The binder covers a patch of a putative bacterial gamma-glutamylcyclotransferase where helices, strands and connecting loops meet, a surface that mixes charged side chains with aromatic ones. The binder itself is a miniprotein of 86 residues. All complexes described here are computer models, so every binding outcome is a prediction rather than a measurement.

Target sequence: MADPAAPSPESGEDADALFVYGSLMCADIFERVSGVPARLEPAELPGYRRWSVRGEDYPAIVPDPPAVVAGRLVRALPAAAWPRLDRFEGELYRRCSVRVQLPGGRALPAQAYVLDPAERHRLDAPHWSFEAFLDGGKQRFLARYGGFADEAQPSSRQARPNT

Starting binder sequence: GIQREILRELKKRFSREDLEFVARMNAQGKRPHDLVKDPRYKKLSDEMKEVIREVLRRNGIPPGPITINIERNGDDFKVAIYIPSA

Co-folded model of the target and the binder:
Amino acid sequence: MADPAAPSPESGEDADALFVYGSLMCADIFERVSGVPARLEPAELPGYRRWSVRGEDYPAIVPDPPAVVAGRLVRALPAAAWPRLDRFEGELYRRCSVRVQLPGGRALPAQAYVLDPAERHRLDAPHWSFEAFLDGGKQRFLARYGGFADEAQPSSRQARPNT
Amino acid sequence: GIQREILRELKKRFSREDLEFVARMNAQGKRPHDLVKDPRYKKLSDEMKEVIREVLRRNGIPPGPITINIERNGDDFKVAIYIPSA
């Protein structure tokens, strides 16, 4: 359970699905970052726990064998989306192969952004509320994020992934 | 605006050669954790992030984790700053 990688890499090589559990569960944020429309399906990630990050409105996950994270799966991401997602998440998170569960119990290989072990000191509480994020945290996040993305080229929304 | 201020400060503090190097590294499509294995990239990236944080503080934006991306744009550069948030 510590590394729920895909069991059969030879036939279904790289997983092209992303499990999201924080700000990227917002379709507008996801599309702005990835450059593609969000098609978010309910999903769970066993073996991980979601934490709040001290001083931030967003969460992180770390391995925790008894725990399960409720989130969303985005499938069939084009190759071009991954460099954008990686660039956005930077060094704070690592993209890891995982196995997610869909309603009805079916499991699929996916990628997830897991907190870099070197950053564990940033964790605050062993829970995080998407509802609370939608109620206030999202606006604070977008105010900081939007202050960067739009000013360099105010007449063009396509210079950076700020859709 | 603040993005122009950021680029101006980076061009003041770093040589064109350093900015071009970071832009080439960013264009490789490698994961950030693989990029920072290059000691020159790690040093420059850390220094550039600190310059950017100084500009952000002057503009009332709280410091925190940021991700940067520098691209060539003709004879100039574009800088993108992100707040990672999974």

Each trial mutates the baseline, meaning the best design so far, and is compared with it.

## Trial 1: K49Q and K78E

The K49Q and K78E variant, built from the starting design, is predicted to be a much weaker binder. In the baseline, K49 in the binder's fourth helix forms a salt bridge with target E91, while K78 on the second strand only grazes target Q153. The variant has no reliable modelled pose. Loss of the salt bridge is a plausible cause, but the mutations cannot be judged separately here. Neither is kept.

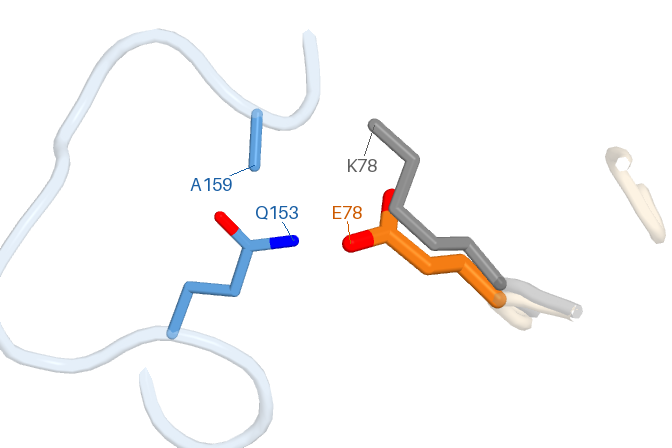
Binder K78E near target Q153 and A159, with the variant laid onto the earlier design's pose, the old side chain gray, the new one orange and target residues blue. These views use one predicted model apiece and draw its polar contacts as dashes; some don't hold up in repeat predictions, and the text doesn't count them.

## Trial 2: S85G

The mutation S85G is computed to stabilize binding. In the binder's C-terminal loop, serine hydrogen-bonds to target S23 and rests against Y58 and F141. Glycine gives up these side-chain contacts, keeps the backbone bonds to S23 and E89, and pairs backbone to backbone with S23. Binder P84 and A86 also reach target Y58 and P59, respectively, although binder H33 loses contacts. Removing the side chain probably lets the loop sit closer. S85G joins the baseline.

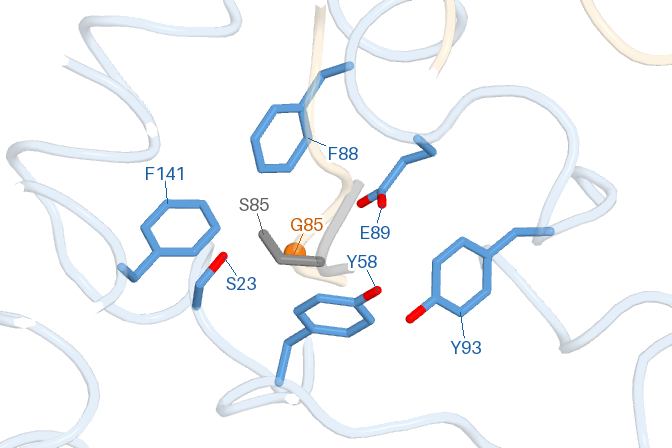
Binder S85G with target S23, Y58, E89 and F141.

## Trial 3: H33Q

The predicted affinity of the H33Q variant is lower than the baseline's. Histidine, in the binder's third helix, lies against target R94. Glutamine keeps that contact and adds a hydrogen bond to the backbone of target Y93, so the contacts do not explain the decline. H33 stays.

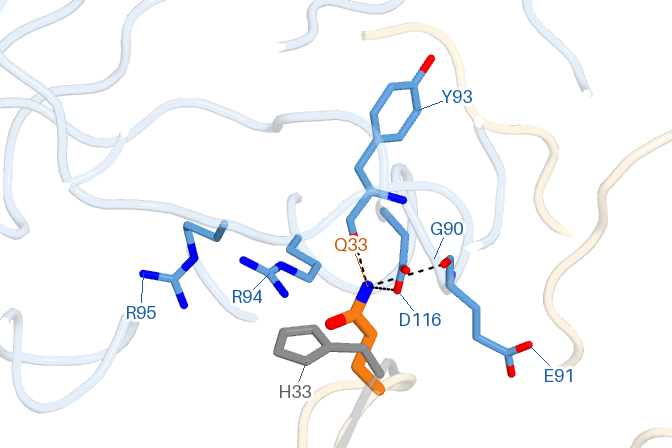
Binder H33Q with target Y93, R94 and D116.

## Trial 4: I2K and T67N

When I2K and T67N are introduced, the modelled complex is tighter. In the binder's first helix, lysine lies against target F148, which isoleucine only brushed. On the first strand, asparagine keeps threonine's contact with target G90 and adds a hydrogen bond to the backbone of F88, a natural role for an amide. Binder H33 also regains contacts with target E91 and Y93. Either mutation could account for the gain, and both are carried forward.

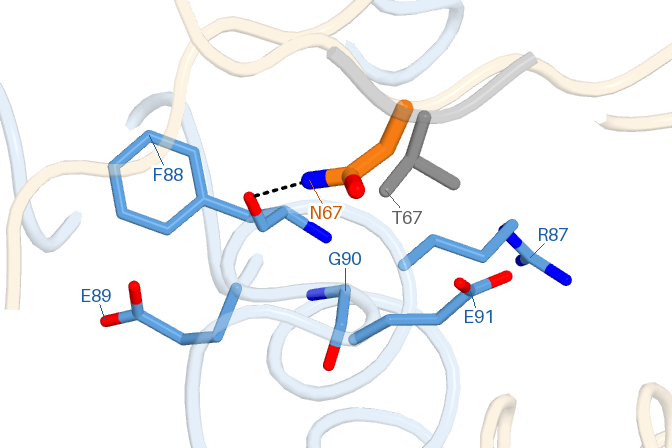
Binder T67N with target R87, F88 and G90.

## Trial 5: N67D

Introducing N67D lowers the predicted affinity. Aspartate still touches target G90, but the hydrogen bond to the F88 backbone disappears and a negative charge now sits near target E91. Although similar to asparagine in shape, aspartate cannot donate a side-chain hydrogen bond, which together with the repulsion probably explains the loss. N67 stays.

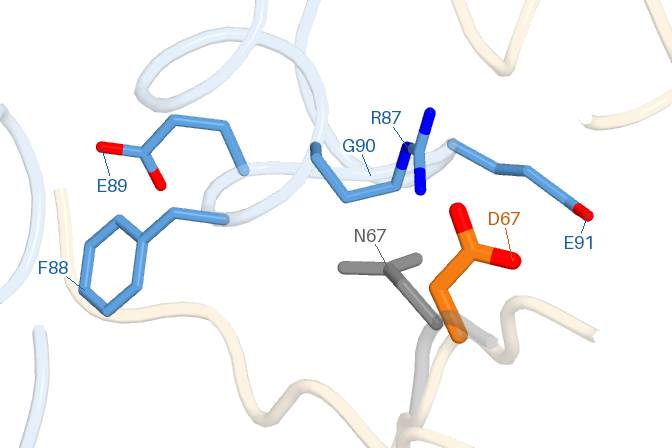
Binder N67D with target F88, G90 and E91.

## Trial 6: K2H and G64K

The K2H and G64K variant is expected to bind far more weakly than the baseline. Histidine loses the contact that binder K2 made with target F148. In the loop before the first strand, G64 scarcely reached target E56, whereas lysine forms a salt bridge with it but also approaches the positive R144. Binder P65 slips off target L92. The new salt bridge does not rescue the pair, and neither mutation can be blamed alone. Both are dropped.

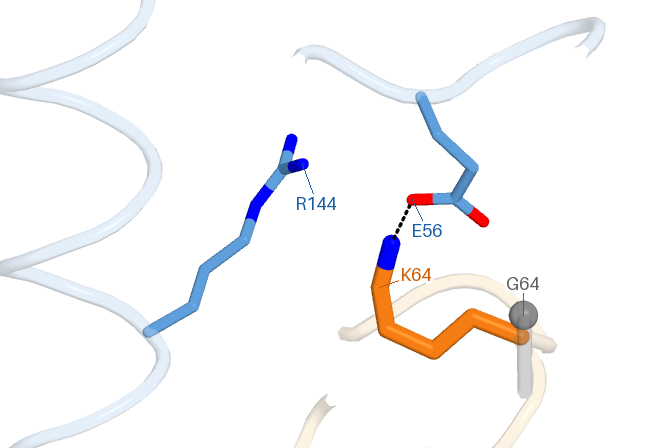
Binder G64K with target E56 and R144.

## Trial 7: P84Y

The mutation P84Y is predicted to be strongly destabilizing for binding. Proline in the binder's C-terminal loop nestles among target Y58, E89, L92 and Y93. Tyrosine loses all of these and touches F141 instead, while binder H33 loses contacts with target E91 and Y93. The small, rigid proline ring seems to fit this spot and shape the loop in a way that a bulky aromatic residue cannot. P84 stays.

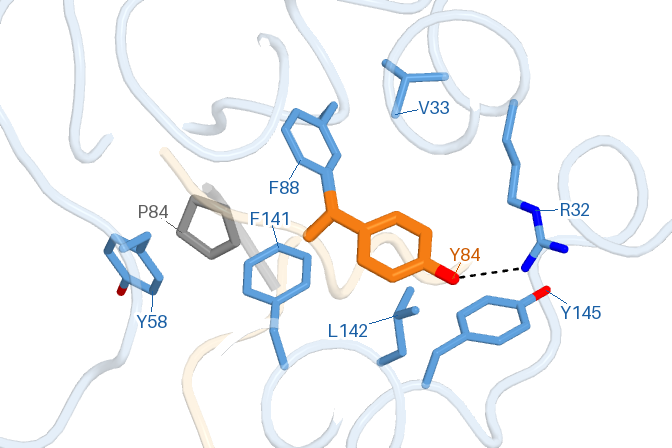
Binder P84Y with target Y58, F88 and F141.

## Trial 8: R31T and Y82R

The R31T and Y82R variant has a lower computed affinity than the baseline. Binder loop residue R31 hydrogen-bonds to the backbone of target R95, despite their like charges, and the shorter threonine hardly reaches it. On the second strand, Y82 rests on target R87 and F88, whereas arginine makes only glancing contacts elsewhere. Each mutation removes an interaction, so the cost cannot be assigned to one. Neither is kept.

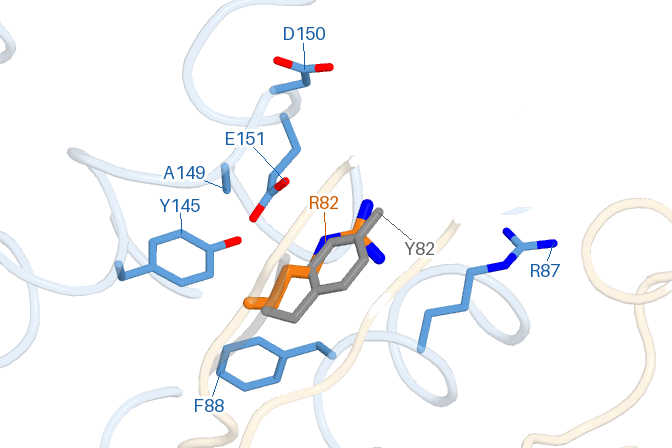
Binder Y82R with target R87, F88 and Y145.

## Trial 9: K49M

When K49M is introduced, the predicted complex is weaker. Methionine approaches lysine in length but has no charge, and the salt bridge to target E91 gives way to no lasting contact. Binder V36 also leaves E91. This single mutation suggests that the positive charge matters, in agreement with trial 1, where glutamine replaced it. K49 stays.

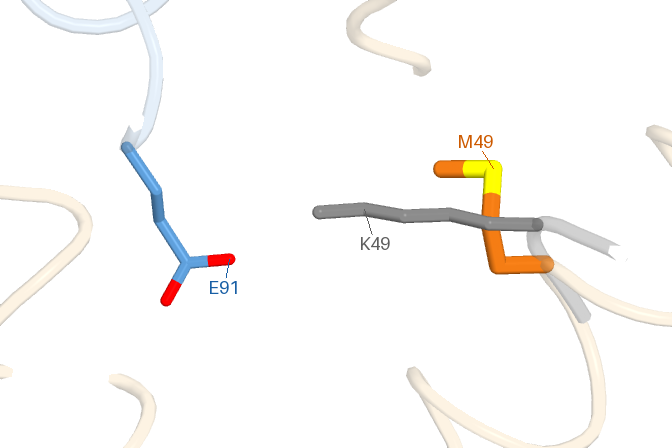
Binder K49M with target E91.

## Trial 10: G85A

Introducing G85A decreases the modelled affinity. Alanine touches target L24 and retains backbone hydrogen bonds to S23 and E89, but the backbone-to-backbone pairing with S23 is lost, as is the contact of binder P84 with target E89. Serine lacked that pairing too, so even a methyl group appears to disturb the loop's close approach. G85 stays.

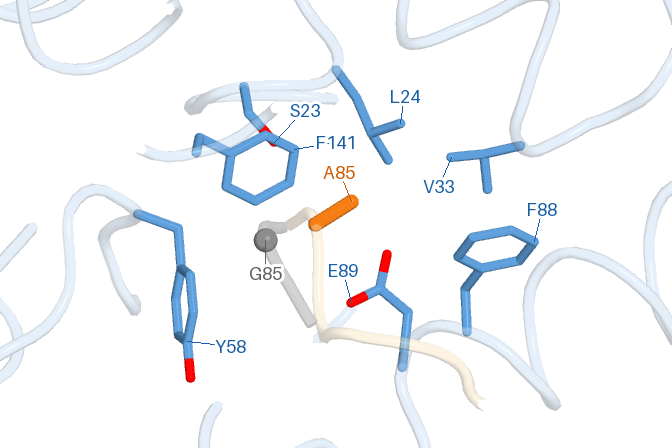
Binder G85A with target S23, L24 and E89.

## Trial 11: P63L

The P63L variant is predicted to bind more strongly than the baseline. Proline, in the loop before the binder's first strand, only skims target E56. Leucine reaches target R144 and F148, and binder I83 now meets F148 as well. Covering the aromatic ring and the nonpolar stem of the arginine likely outweighs the contacts that binder H33 loses with target E91 and Y93. P63L joins the baseline.

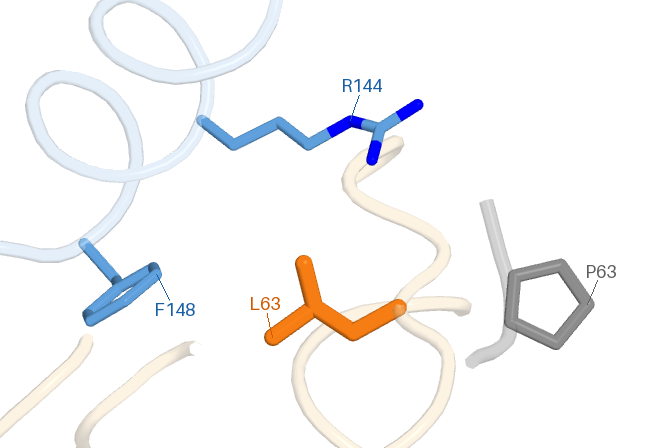
Binder P63L with target R144 and F148.

## Trial 12: P65M

The mutation P65M is computed to destabilize binding. In the same binder loop, proline fits against target E56, L92 and R122. Methionine keeps R122 and makes a backbone hydrogen bond to E56, but leaves L92, and binder N67 loses its bond to the target R87 backbone. Despite new contacts near the binder's C-terminus, a flexible chain seems a poor substitute for the compact ring. P65 stays.

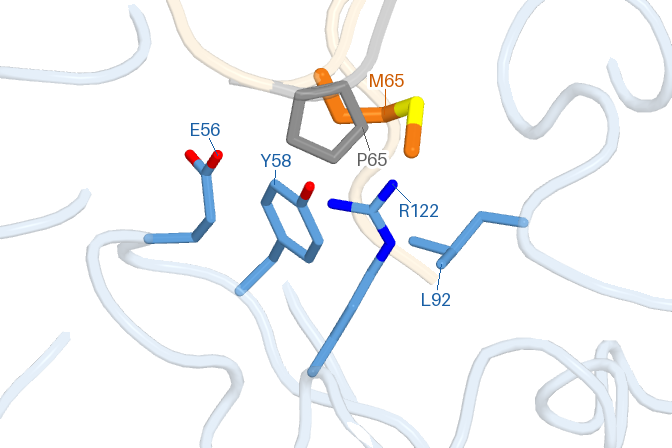
Binder P65M with target E56, L92 and R122.

## Trial 13: G85K

The predicted affinity of the G85K variant is far below the baseline's. Lysine extends among target L24, V33, F88 and F141, placing a charged group in nonpolar surroundings. The backbone pairing with target S23 is lost, and binder I83 leaves target F141 and R144. Crowding and charge burial probably outweigh the added contacts, consistent with glycine outperforming serine and alanine here. G85 stays.

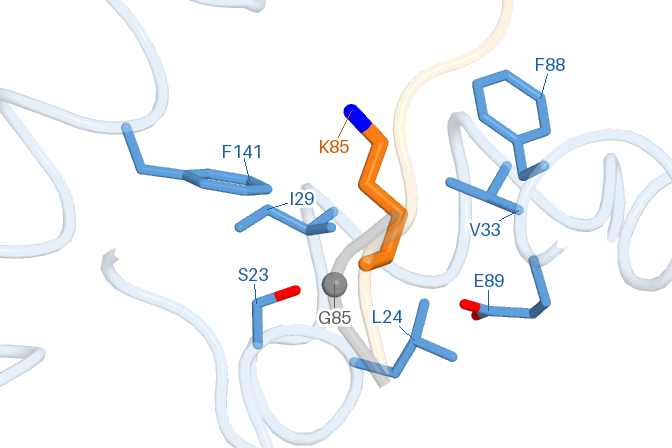
Binder G85K with target L24, V33, F88 and F141.

## Trial 14: I81T

When I81T is introduced, the modelled complex is weaker. Isoleucine on the binder's second strand lies against target F148. With the smaller, polar threonine, that contact is replaced by backbone hydrogen bonds to target G146 and G147, and binder L56 also loses F148. Nonpolar cover for this ring appears to be worth more than the new bonds. I81 stays.

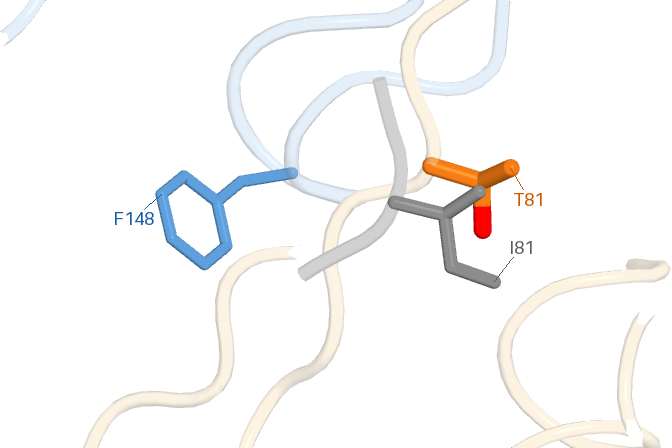
Binder I81T with target F148.

## Trial 15: A86D

Introducing A86D sharply reduces the predicted affinity. The binder's terminal alanine sits against target Y21 and Y93, with backbone bonds to G22 and E89. Aspartate adds hydrogen bonds to the target backbone from Y21 to S23, but loses Y93, lies against the nonpolar V20 and L24, and brings a negative charge near E89. Burying a carboxylate beside another probably costs more than the bonds repay. A86 stays.

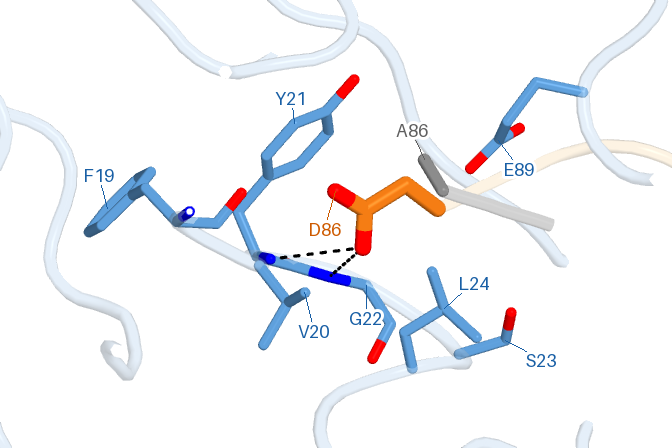
Binder A86D with target V20, Y21, L24 and E89.

## Trial 16: I61V

The I61V variant is predicted to bind about as well as the baseline. Isoleucine in this binder loop touches target G147, while the shorter valine only grazes R144, and binder H33 gains a hydrogen bond to target R94. The G147 contact seems to be minor or easily offset. The baseline keeps I61.

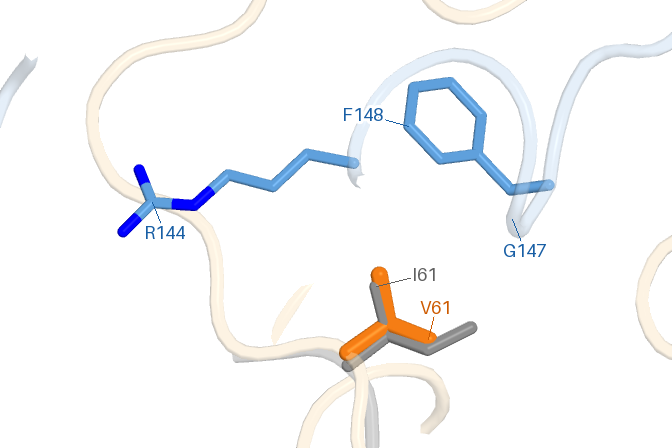
Binder I61V with target R144, G147 and F148.

## Trial 17: R72Q

The mutation R72Q is computed to be roughly neutral for binding. At this position on the binder's first strand, neither arginine nor glutamine holds a contact with the target, which likely explains why removing the charge matters so little. The baseline keeps R72.

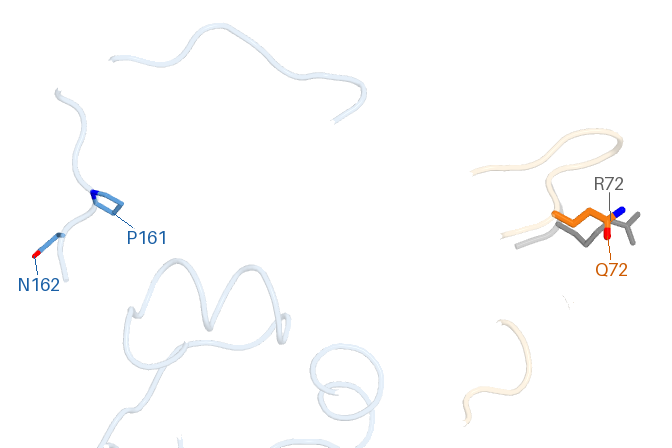
Binder R72Q with target P161 and N162.

## Trial 18: N26Q

The expected affinity of the N26Q variant is about the same as the baseline's. Neither amide makes a lasting target contact from the binder's second helix. Binder N67 loses its hydrogen bond to the target R87 backbone, with no evident cost. The baseline keeps N26.

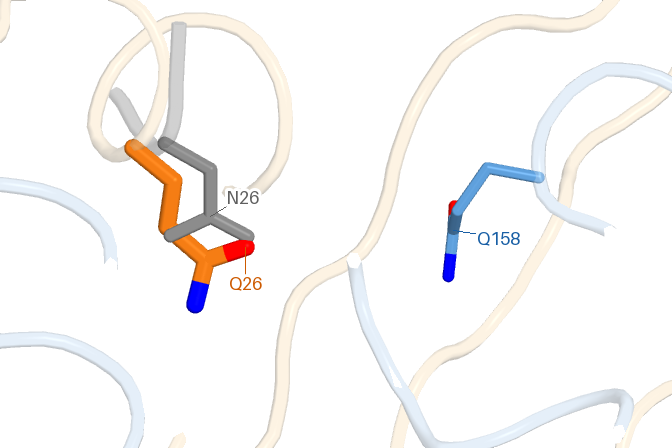
Binder N26Q with target Q158.

## The resulting design

The best design is the baseline established in trial 11, carrying I2K, P63L, T67N and S85G. It is predicted to bind far better than the starting design, and its interface is modelled with confidence.

Final binder sequence: GKQREILRELKKRFSREDLEFVARMNAQGKRPHDLVKDPRYKKLSDEMKEVIREVLRRNGIPLGPININIERNGDDFKVAIYIPGA

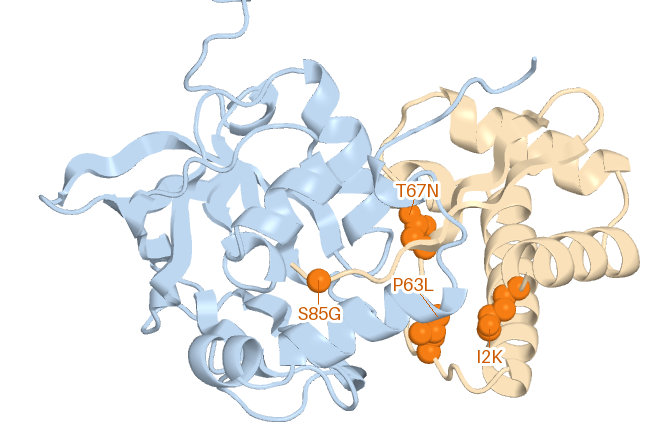
The whole final complex, with the target pale blue, the binder pale orange and the side chains that differ from the start shown as orange spheres.

## What the target wants from a binder

The predictions favor a compact C-terminal loop that lies close to target Y21, G22, S23 and E89. Binder position 84 suits proline, position 85 does best with no side chain, and position 86 prefers a small, uncharged alanine to aspartate.

Around target F148 and R144, the models favor branched nonpolar residues. Binder L63 and I81 have direct support from single mutations, and L56 and I83 complete the cluster. Nearby, proline at binder position 65 fits against target L92.

Near target E91, the predictions favor a positive partner at binder position 49 and a neutral amide over an acid at position 67. Histidine is preferred to glutamine at binder position 33, for reasons the contacts leave unclear. Binder R31 and Y82 are reasonable to retain, although they were only changed together, while positions 26, 61 and 72 tolerate the substitutions tried.

The changes to avoid are added bulk or charge in the C-terminal loop, negative charge beside target E89 or E91, and loss of nonpolar cover on target F148. In these models, an extra hydrogen bond or salt bridge does not by itself make a better design.